Researcher: An arginine in a loop, followed directly by a glycine, marks the site on this DUF2442 domain-containing protein from Pseudomonadota.

The target sequence is: MPPWKALELDWEVVEARVLAHGVFKVKFADGLEGVVRFAPSAYRGVFAKLRDPAEFNKLYVNDYFVTWPGELDLAPDAMHHFIKESGEWLLQ

The starting antibody Fv is: VH: DVQLKQSGSSLVQPSQSLSVTCTVSGFYLRFYRVHWVRQSPGKGLEWLGVIYRDGRTKYNAAFISRLSITKDNSKSQVFFKMNSLQARDTAIYYCARSHSAYGAGLYSEYWGQGTSVTVSS VL: DIQVTQTPSSLSASLGGKVTITCKTSQDIYDGLAWYQHKPGKGPRLLIHYSDTLQPGIPSRFSGSGSGRDYSFSISNLEPEDIATYYCLQDYSGYTFGGGTKLEIK

Predicted complex (target, then binder):
């Protein structure tokens, strides 16, 4: 096992759960927790399907990433950065 | 700072294979998708394929029979191989990192410098 | 497969002028469209994503608009450094570049 695979990075996502349509809570390997919110403008391109709450609710953690079916995911290092800086990440 | 450095230019004979290595720095390769795109005189920019974070790939249907993208996260390297090159494959080949904020789309501000490939006639 | 038709294939315009390039898609892509500038000897440069959102550091004389299947890109106050080939990219389902528009300044 490579050393970097055996180590948790600060911003590896370990838990995520939906709080409401367009809102989920996330916990990182370093214990940081925060909220991610989808502004109405975020539902564009590949994210357009998440305007349906049933699709949004399919969120899960896959290999330390927040993921939805269809190869749709969010970069955990960016998410960690904004949550550490301001307590939440507002996707627009 | 984010960098993608590609192996140098190639002169390839018809029917032979192309191999390009994209070596990355300034980010952890296991957390980003890497796309391959080429620019040819006849067709402009063409998307060739992507390697996902977990090592799975998706290829442009026109290239799927002769294209292979792999990576080694420990070396921070992505390997592009295309077989059976012909004159029409003469192009500049680029690797590009996915955007950090959205992860899903190709739109990327970080590109390799390009690898010029000439297929002799 | 989503088809992308970019028009025109080439443009010639005067310094200080304005040009407009269009991309039409074979289905709705929900603003999943980006615009790139490509110059010889350099990697492609992202100008606009999500149809109308300017990348940081890109001058406001570049603009994008559109929705559904019809998207437009414009450059106002043309400058010599704008000589390039411009491409749209849909990335809603798969990844498809438009055919490109070669811009010349006369």
């Amino acid at each position: 096992m490579p050393p970097w695979k055996a180590l948790e990075l600060d911003w590896e996502v370990v838990e995520a759960r939906v709080l409401a349509h367009g809102v989920f809570k996330v916990k990182f390997a370093d214990g940081l927790e925060g909220v991610v919110r989808f502004a109405p403008s975020a539902y564009r391109g590949v994210f357009a399907k998440l305007r349906d709450p049933a699709e949004f609710n399919k969120l899960y953690v896959n290999d330390y990433f927040v993921t939805w079916p269809g190869e749709l995911d969010l970069a955990p290092d960016a998410m960690h950065h904004f949550i550490k800086e301001s307590g939440e990440w507002l996707l627009q | 700072d984010v960098q993608l450095k590609q192996s140098g230019s190639s002169l390839v004979q018809p029917s032979q294979s192309l191999s390009v290595t994209c070596t990355v720095s300034g980010f952890y390769l296991r957390f980003y998708r890497v796309h391959w795109v080429r620019q040819s005189p006849g067709k402009g920019l063409e998307w060739l394929g992507v390697i996902y974070r977990d090592g799975r790939t998706k290829y442009n249907a026109a290239f799927i029979s002769r294209l292979s993208i792999t990576k080694d996260n420990s070396k921070s390297q992505v390997f592009f191989k295309m077989n059976s090159l012909q004159a029409r494959d003469t192009a500049i080949y680029y690797c590009a990192r996915s955007h950090s904020a959205y992860g899903a789309g190709l739109y990327s501000e970080y590109w390799g410098q390009g690898t010029s490939v000439t297929v002799s006639s | 497969d989503i088809q992308v038709t970019q028009t025109p294939s080439s443009l010639s315009a005067s310094l200080g002028g304005k040009v407009t390039i269009t991309c039409k898609t074979s289905q709705d892509i929900y603003d999943g469209l980006a615009w790139y500038q490509h110059k010889p000897g350099k990697g492609p440069r992202l100008l606009i994503h999500y149809s109308d959102t300017l990348q940081p550091g890109i001058p406001s004389r570049f603009s994008g608009s559109g929705s559904g299947r019809d998207y437009s890109f414009s450059i106002s106050n043309l400058e010599p450094e704008d000589i390039a080939t411009y491409y749209c990219l849909q990335d809603y389902s798969g990844y498809t570049f438009g055919g490109g528009t070669k811009l010349e300044i006369k």

Modeller: All structures here are computed, and each effect comes from comparing modelled interfaces, with nothing measured. Numbering runs sequentially along each chain. Binder residues are marked VH or VL, and the rest are the target's. The parent is the best design so far.

Researcher: Are VH Phe31→Tyr and VH Ser100→Pro, together, deleterious to binding?

Modeller: No, they are predicted to be advantageous, and this becomes the parent. In CDR-H1, the tyrosine gives up Leu9 but still rests against Trp11, Glu12 and Phe65, and now hydrogen-bonds to Glu12. The proline only grazes Ala75 and Asp77, though it may stiffen CDR-H3. Either replacement could be responsible.

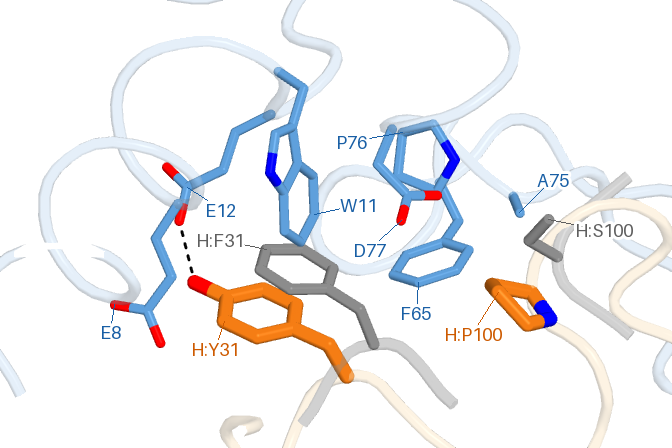
VH Phe31→Tyr and VH Ser100→Pro near Trp11, Glu12, Phe65 and Ala75, with old side chains gray, new ones orange and target residues blue. In every panel, a dashed line is a polar contact in that particular model; a bond that most other predictions lack is treated as absent in the text.

Researcher: Would VL Asp31→Ser with VL Gly32→Asp be a gain or a loss?

Modeller: A large predicted loss. In the parent, these CDR-L1 residues lie against Arg44 and just beside Gly45, respectively. The variant has no reliable pose, so it is only a guess that a side chain replacing the glycine crowds that loop.

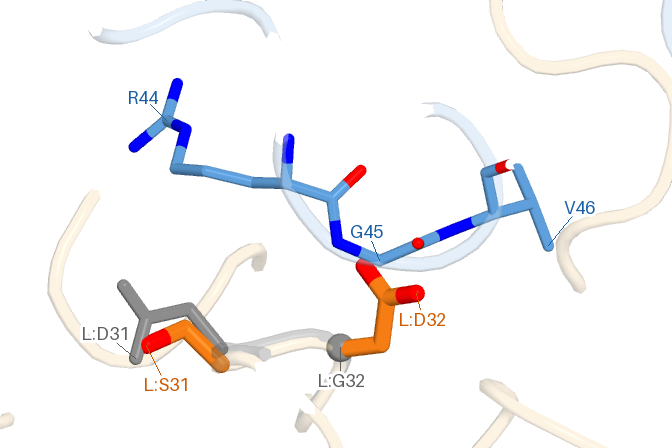
VL Asp31→Ser and VL Gly32→Asp, laid onto the parent's pose beside Arg44, Gly45 and Val46.

Researcher: Do VH Tyr28→Thr and VH Tyr31→Asn give the target a stronger partner?

Modeller: No, a weaker one in the prediction. The binder shifts, and VH position 28 trades Trp4 and Lys5 for Trp11. The asparagine touches Trp11, Phe65, Pro76 and Asp77 but makes no bond to Glu12. Small polar side chains may cover this aromatic patch less well than rings do.

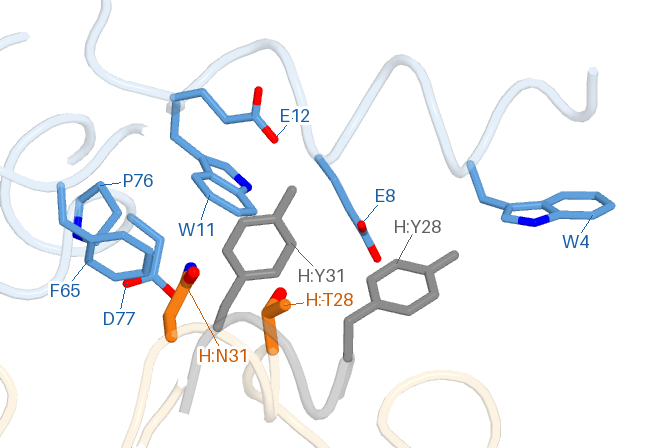
VH Tyr28→Thr and VH Tyr31→Asn with Trp4, Trp11, Glu12 and Phe65.

Researcher: Is VH Arg33→Pro with VL Tyr92→Arg deleterious?

Modeller: Yes, severely so in the model. VH Arg33 bonds to the Glu71 backbone and forms a salt bridge with Asp73, while proline makes no lasting contact. The new arginine in CDR-L3 stays on Gly45 and bonds to its backbone. Proline might distort CDR-H1, or the VL ring might be missed.

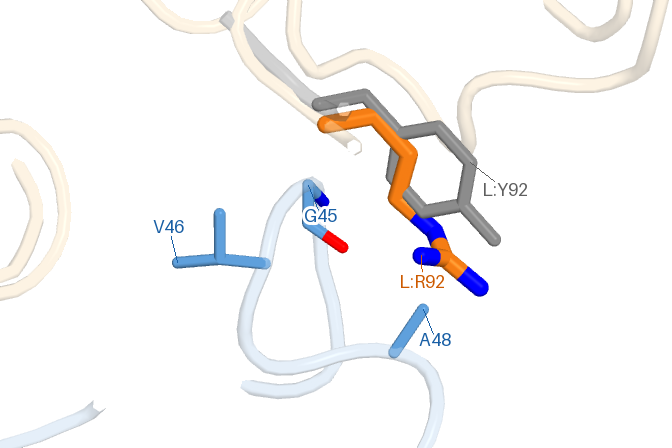
VL Tyr92→Arg beside Gly45, Val46 and Ala48.

Researcher: Would VL Tyr30→Gln with VL Asp52→Trp be a gain or a loss?

Modeller: Neither is predicted, and the parent stays. Glutamine keeps the backbone-to-backbone hydrogen bond with Gly45 and the contact with Ala48, adding a bond to Arg51. In CDR-L2, tryptophan lies against Ser41 and Arg44, where aspartate hardly reaches. The extra contacts bring no evident benefit.

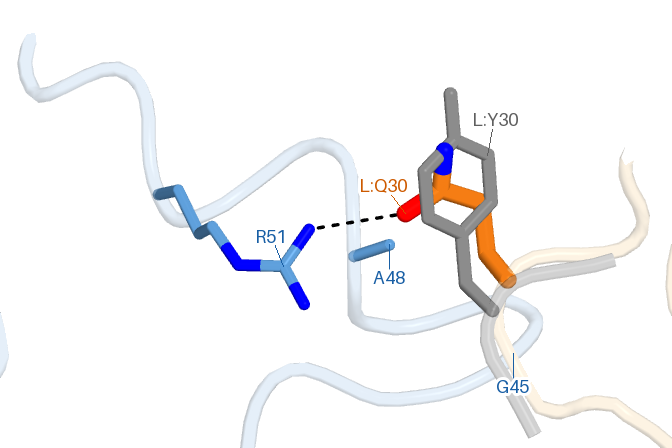
VL Tyr30→Gln with Gly45, Ala48 and Arg51.

Researcher: Do VH Tyr52→Gly and VL Tyr30→Pro make a stronger partner?

Modeller: No, a much weaker one is expected. Glycine removes the CDR-H2 ring from Glu71, and the salt bridge from VH Arg56 to that glutamate goes too. Proline preserves the Gly45 and Ala48 contacts. That points toward the missing VH ring, although strain from proline remains possible.

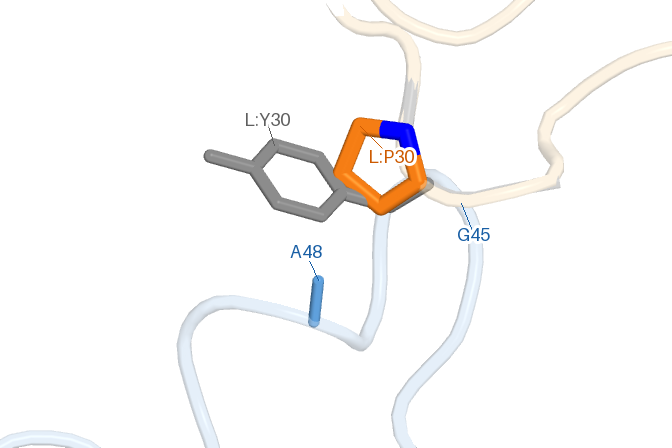
VL Tyr30→Pro beside Gly45 and Ala48.

Researcher: Is VH Phe27→Leu with VL Asp52→Asn deleterious?

Modeller: No, it is computed to be neutral, leaving the parent in place. The phenylalanine has no steady contact, and leucine merely brushes Trp4. Asparagine, like aspartate, only skims Arg44. Both positions seem peripheral in this parent.

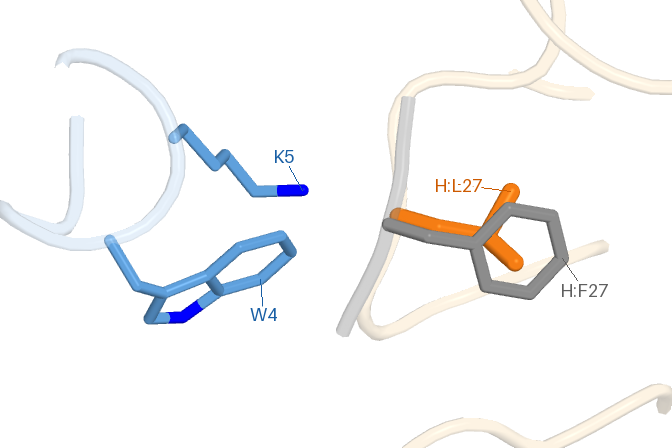
VH Phe27→Leu near Trp4 and Lys5.

Researcher: Would VH Tyr31→Val with VL Tyr50→Asp be a gain or a loss?

Modeller: A predicted loss, with the pose shifting. Valine touches Trp11, Phe65 and Ala75, but has no hydroxyl to offer Glu12. The aspartate in CDR-L2 adds a salt bridge and a backbone hydrogen bond to Arg44. These apparently cannot make up for losing one or both rings.

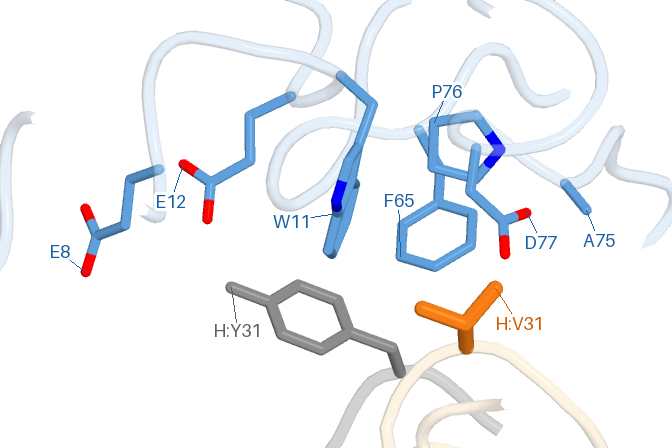
VH Tyr31→Val with Trp11, Glu12, Phe65 and Ala75.

Researcher: Do VH Asp54→Thr and VH Arg56→Asn make a stronger partner?

Modeller: Yes, a stronger one by prediction, and it becomes the parent. In CDR-H2, threonine touches and hydrogen-bonds to Glu71, where aspartate has no stable contact. Asparagine replaces the arginine's salt bridge to Glu71 with a hydrogen bond, and VH Arg53 gains bonds to Asn62 and Thr67. Removing a negative charge near the glutamate may let the loop settle closer.

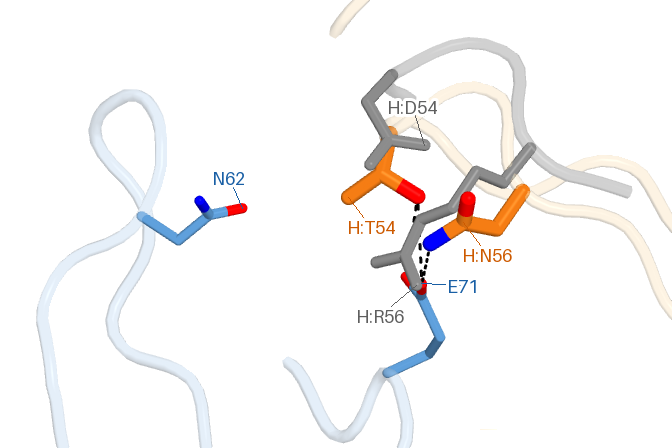
VH Asp54→Thr and VH Arg56→Asn with Asn62 and Glu71.

Researcher: Is VH Tyr31→Phe with VL Ile29→Tyr deleterious?

Modeller: Yes, the modelled loss is large. Phenylalanine keeps Leu9, Trp11 and Phe65, but lacks the hydrogen bonds tyrosine makes in this parent to Glu12 and the Ala6 backbone. VL Ile29 grazes Gly45, while its replacement has no steady contact. The missing hydroxyl may matter, as may extra bulk within CDR-L1.

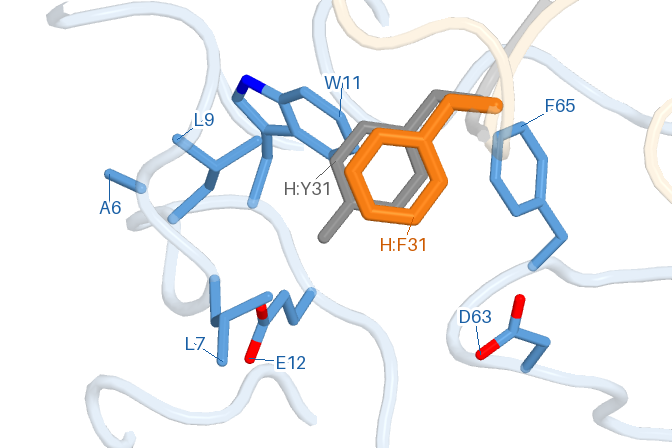
VH Tyr31→Phe with Ala6, Leu9, Trp11, Glu12 and Phe65.

Researcher: Would VH Tyr28→Phe with VL Asp91→Val be a gain or a loss?

Modeller: Neither, the model suggests, so the parent is kept. The VH ring loosens its contact with Leu9, and VL position 91 only brushes Val46 either way. The salt bridge from VH Arg33 to Asp73 also disappears, which suggests it may be dispensable.

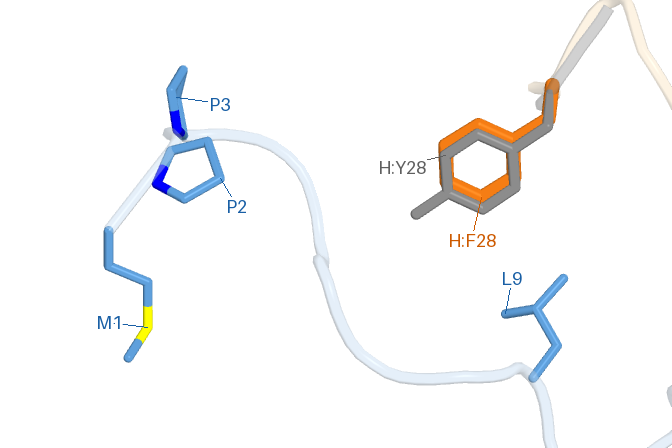
VH Tyr28→Phe near Pro3 and Leu9.

Researcher: Do VH Pro100→Arg and VL Tyr30→Glu make a stronger partner?

Modeller: No, a predicted equivalent, which is not carried forward. The pose shifts, and the arginine skims Phe47 where proline rests on Phe65. Glutamate adds a salt bridge to Arg51 and retains the Gly45 backbone bond. That bond needs no particular side chain, which may explain the tolerance.

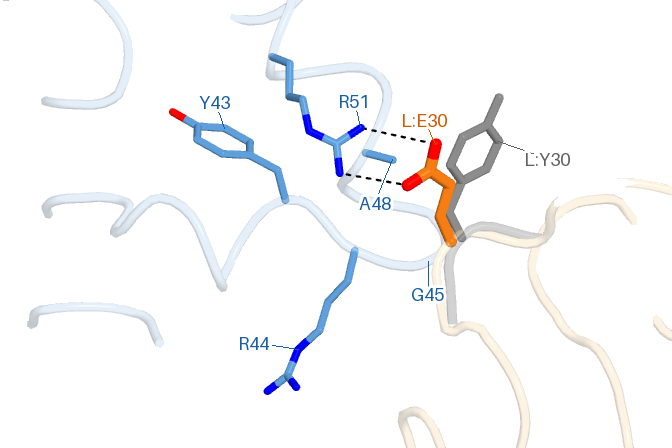
VL Tyr30→Glu with Gly45, Ala48 and Arg51.

Researcher: Is VH Arg33→Asp with VL Tyr50→Phe deleterious?

Modeller: No, it is predicted to be advantageous, and this is the new parent. The aspartate loses the arginine's bonds to Glu71 and Asp73 and puts a like charge near Asp73, so its own contacts explain no gain. Phenylalanine keeps Arg44 and adds Phe47, while VH Tyr102 settles against Phe47 and Ala42, bonding to the alanine's backbone. Better aromatic packing may outweigh the repulsion, but neither replacement is tested alone.

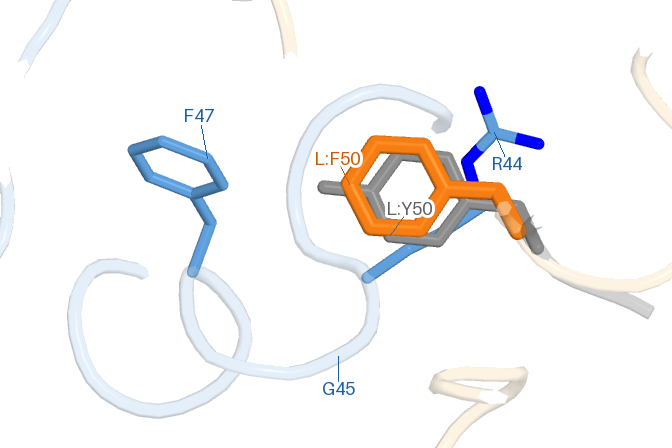
VL Tyr50→Phe with Arg44, Gly45 and Phe47.

Researcher: Would VL Gly32→Asn with VL Tyr92→Phe be a gain or a loss?

Modeller: A large loss is expected. Asparagine presses on Gly45, which glycine only grazes, while the ring at VL position 92 draws back from it. VH Tyr102 loses Ala42. As with aspartate earlier, a side chain at VL position 32 may hold the target loop away, though the lost hydroxyl could contribute.

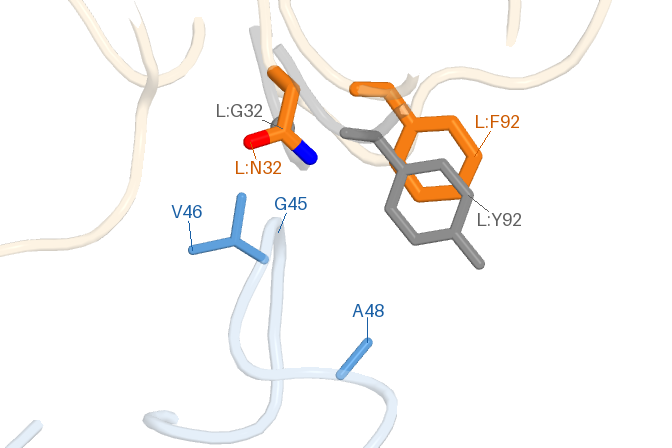
VL Gly32→Asn and VL Tyr92→Phe beside Gly45, Val46 and Ala48.

Researcher: Do VH Thr54→Asn and VL Asp52→Gln make a stronger partner?

Modeller: No, a weaker one in the model. Asparagine still bonds to Glu71 but loses threonine's close packing. In this parent VL Asp52 forms a salt bridge with Arg44, and glutamine loses the contact. That could explain why replacing it seems harmless earlier, when it hardly touches the arginine, though the VH change may equally be the cause.

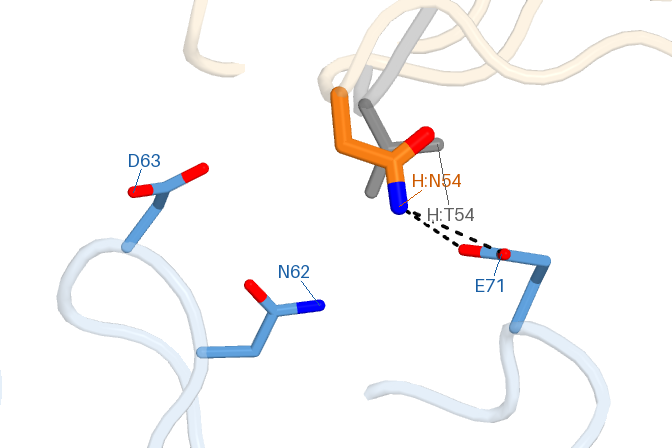
VH Thr54→Asn with Asn62, Asp63 and Glu71.

Researcher: Which design comes out best overall?

Modeller: The one carrying VH Phe31→Tyr, VH Arg33→Asp, VH Asp54→Thr, VH Arg56→Asn, VH Ser100→Pro and VL Tyr50→Phe. It is predicted to bind far better than the start, with a confidently modelled interface.

Its sequence is: VH: DVQLKQSGSSLVQPSQSLSVTCTVSGFYLRYYDVHWVRQSPGKGLEWLGVIYRTGNTKYNAAFISRLSITKDNSKSQVFFKMNSLQARDTAIYYCARSHPAYGAGLYSEYWGQGTSVTVSS VL: DIQVTQTPSSLSASLGGKVTITCKTSQDIYDGLAWYQHKPGKGPRLLIHFSDTLQPGIPSRFSGSGSGRDYSFSISNLEPEDIATYYCLQDYSGYTFGGGTKLEIK

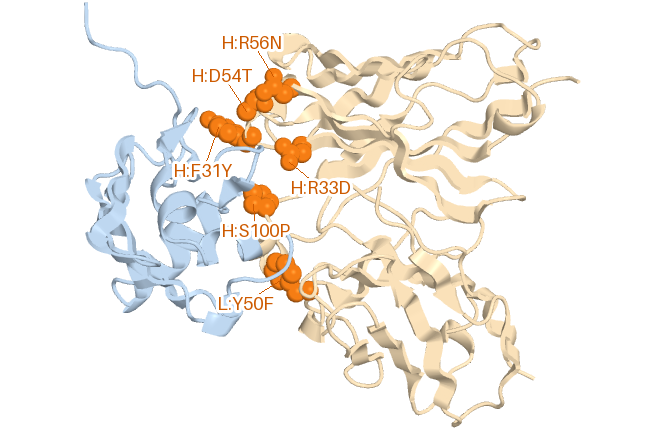
The final complex, with the target pale blue, the binder pale orange and side chains that differ from the start as orange spheres.

Researcher: What does this target want from a binder?

Modeller: The predictions favor tyrosine at VH position 31, its ring on Leu9, Trp11 and Phe65 and its hydroxyl available to Glu12. Around Glu71 they favor the ring of VH Tyr52 and neutral hydrogen-bond donors, VH Thr54 and VH Asn56, with VH Arg53 reaching Asn62 and Asp73. Aromatic rings at VH position 102 and VL position 50 suit Phe47, while VH Leu106 and VH Tyr107 cover the helix around Ala78. The Arg44 loop takes a salt bridge from VL Asp52 and a backbone bond from VL position 30, where several side chains are tolerated.

The predictions disfavor small residues at VH positions 31 and 52, proline at VH position 33, bulk at VL position 29, and replacing VL Gly32 or VL Tyr92. These are inferences from paired replacements, but overall they favor close fit and well-placed hydrogen bonds over simply adding salt bridges.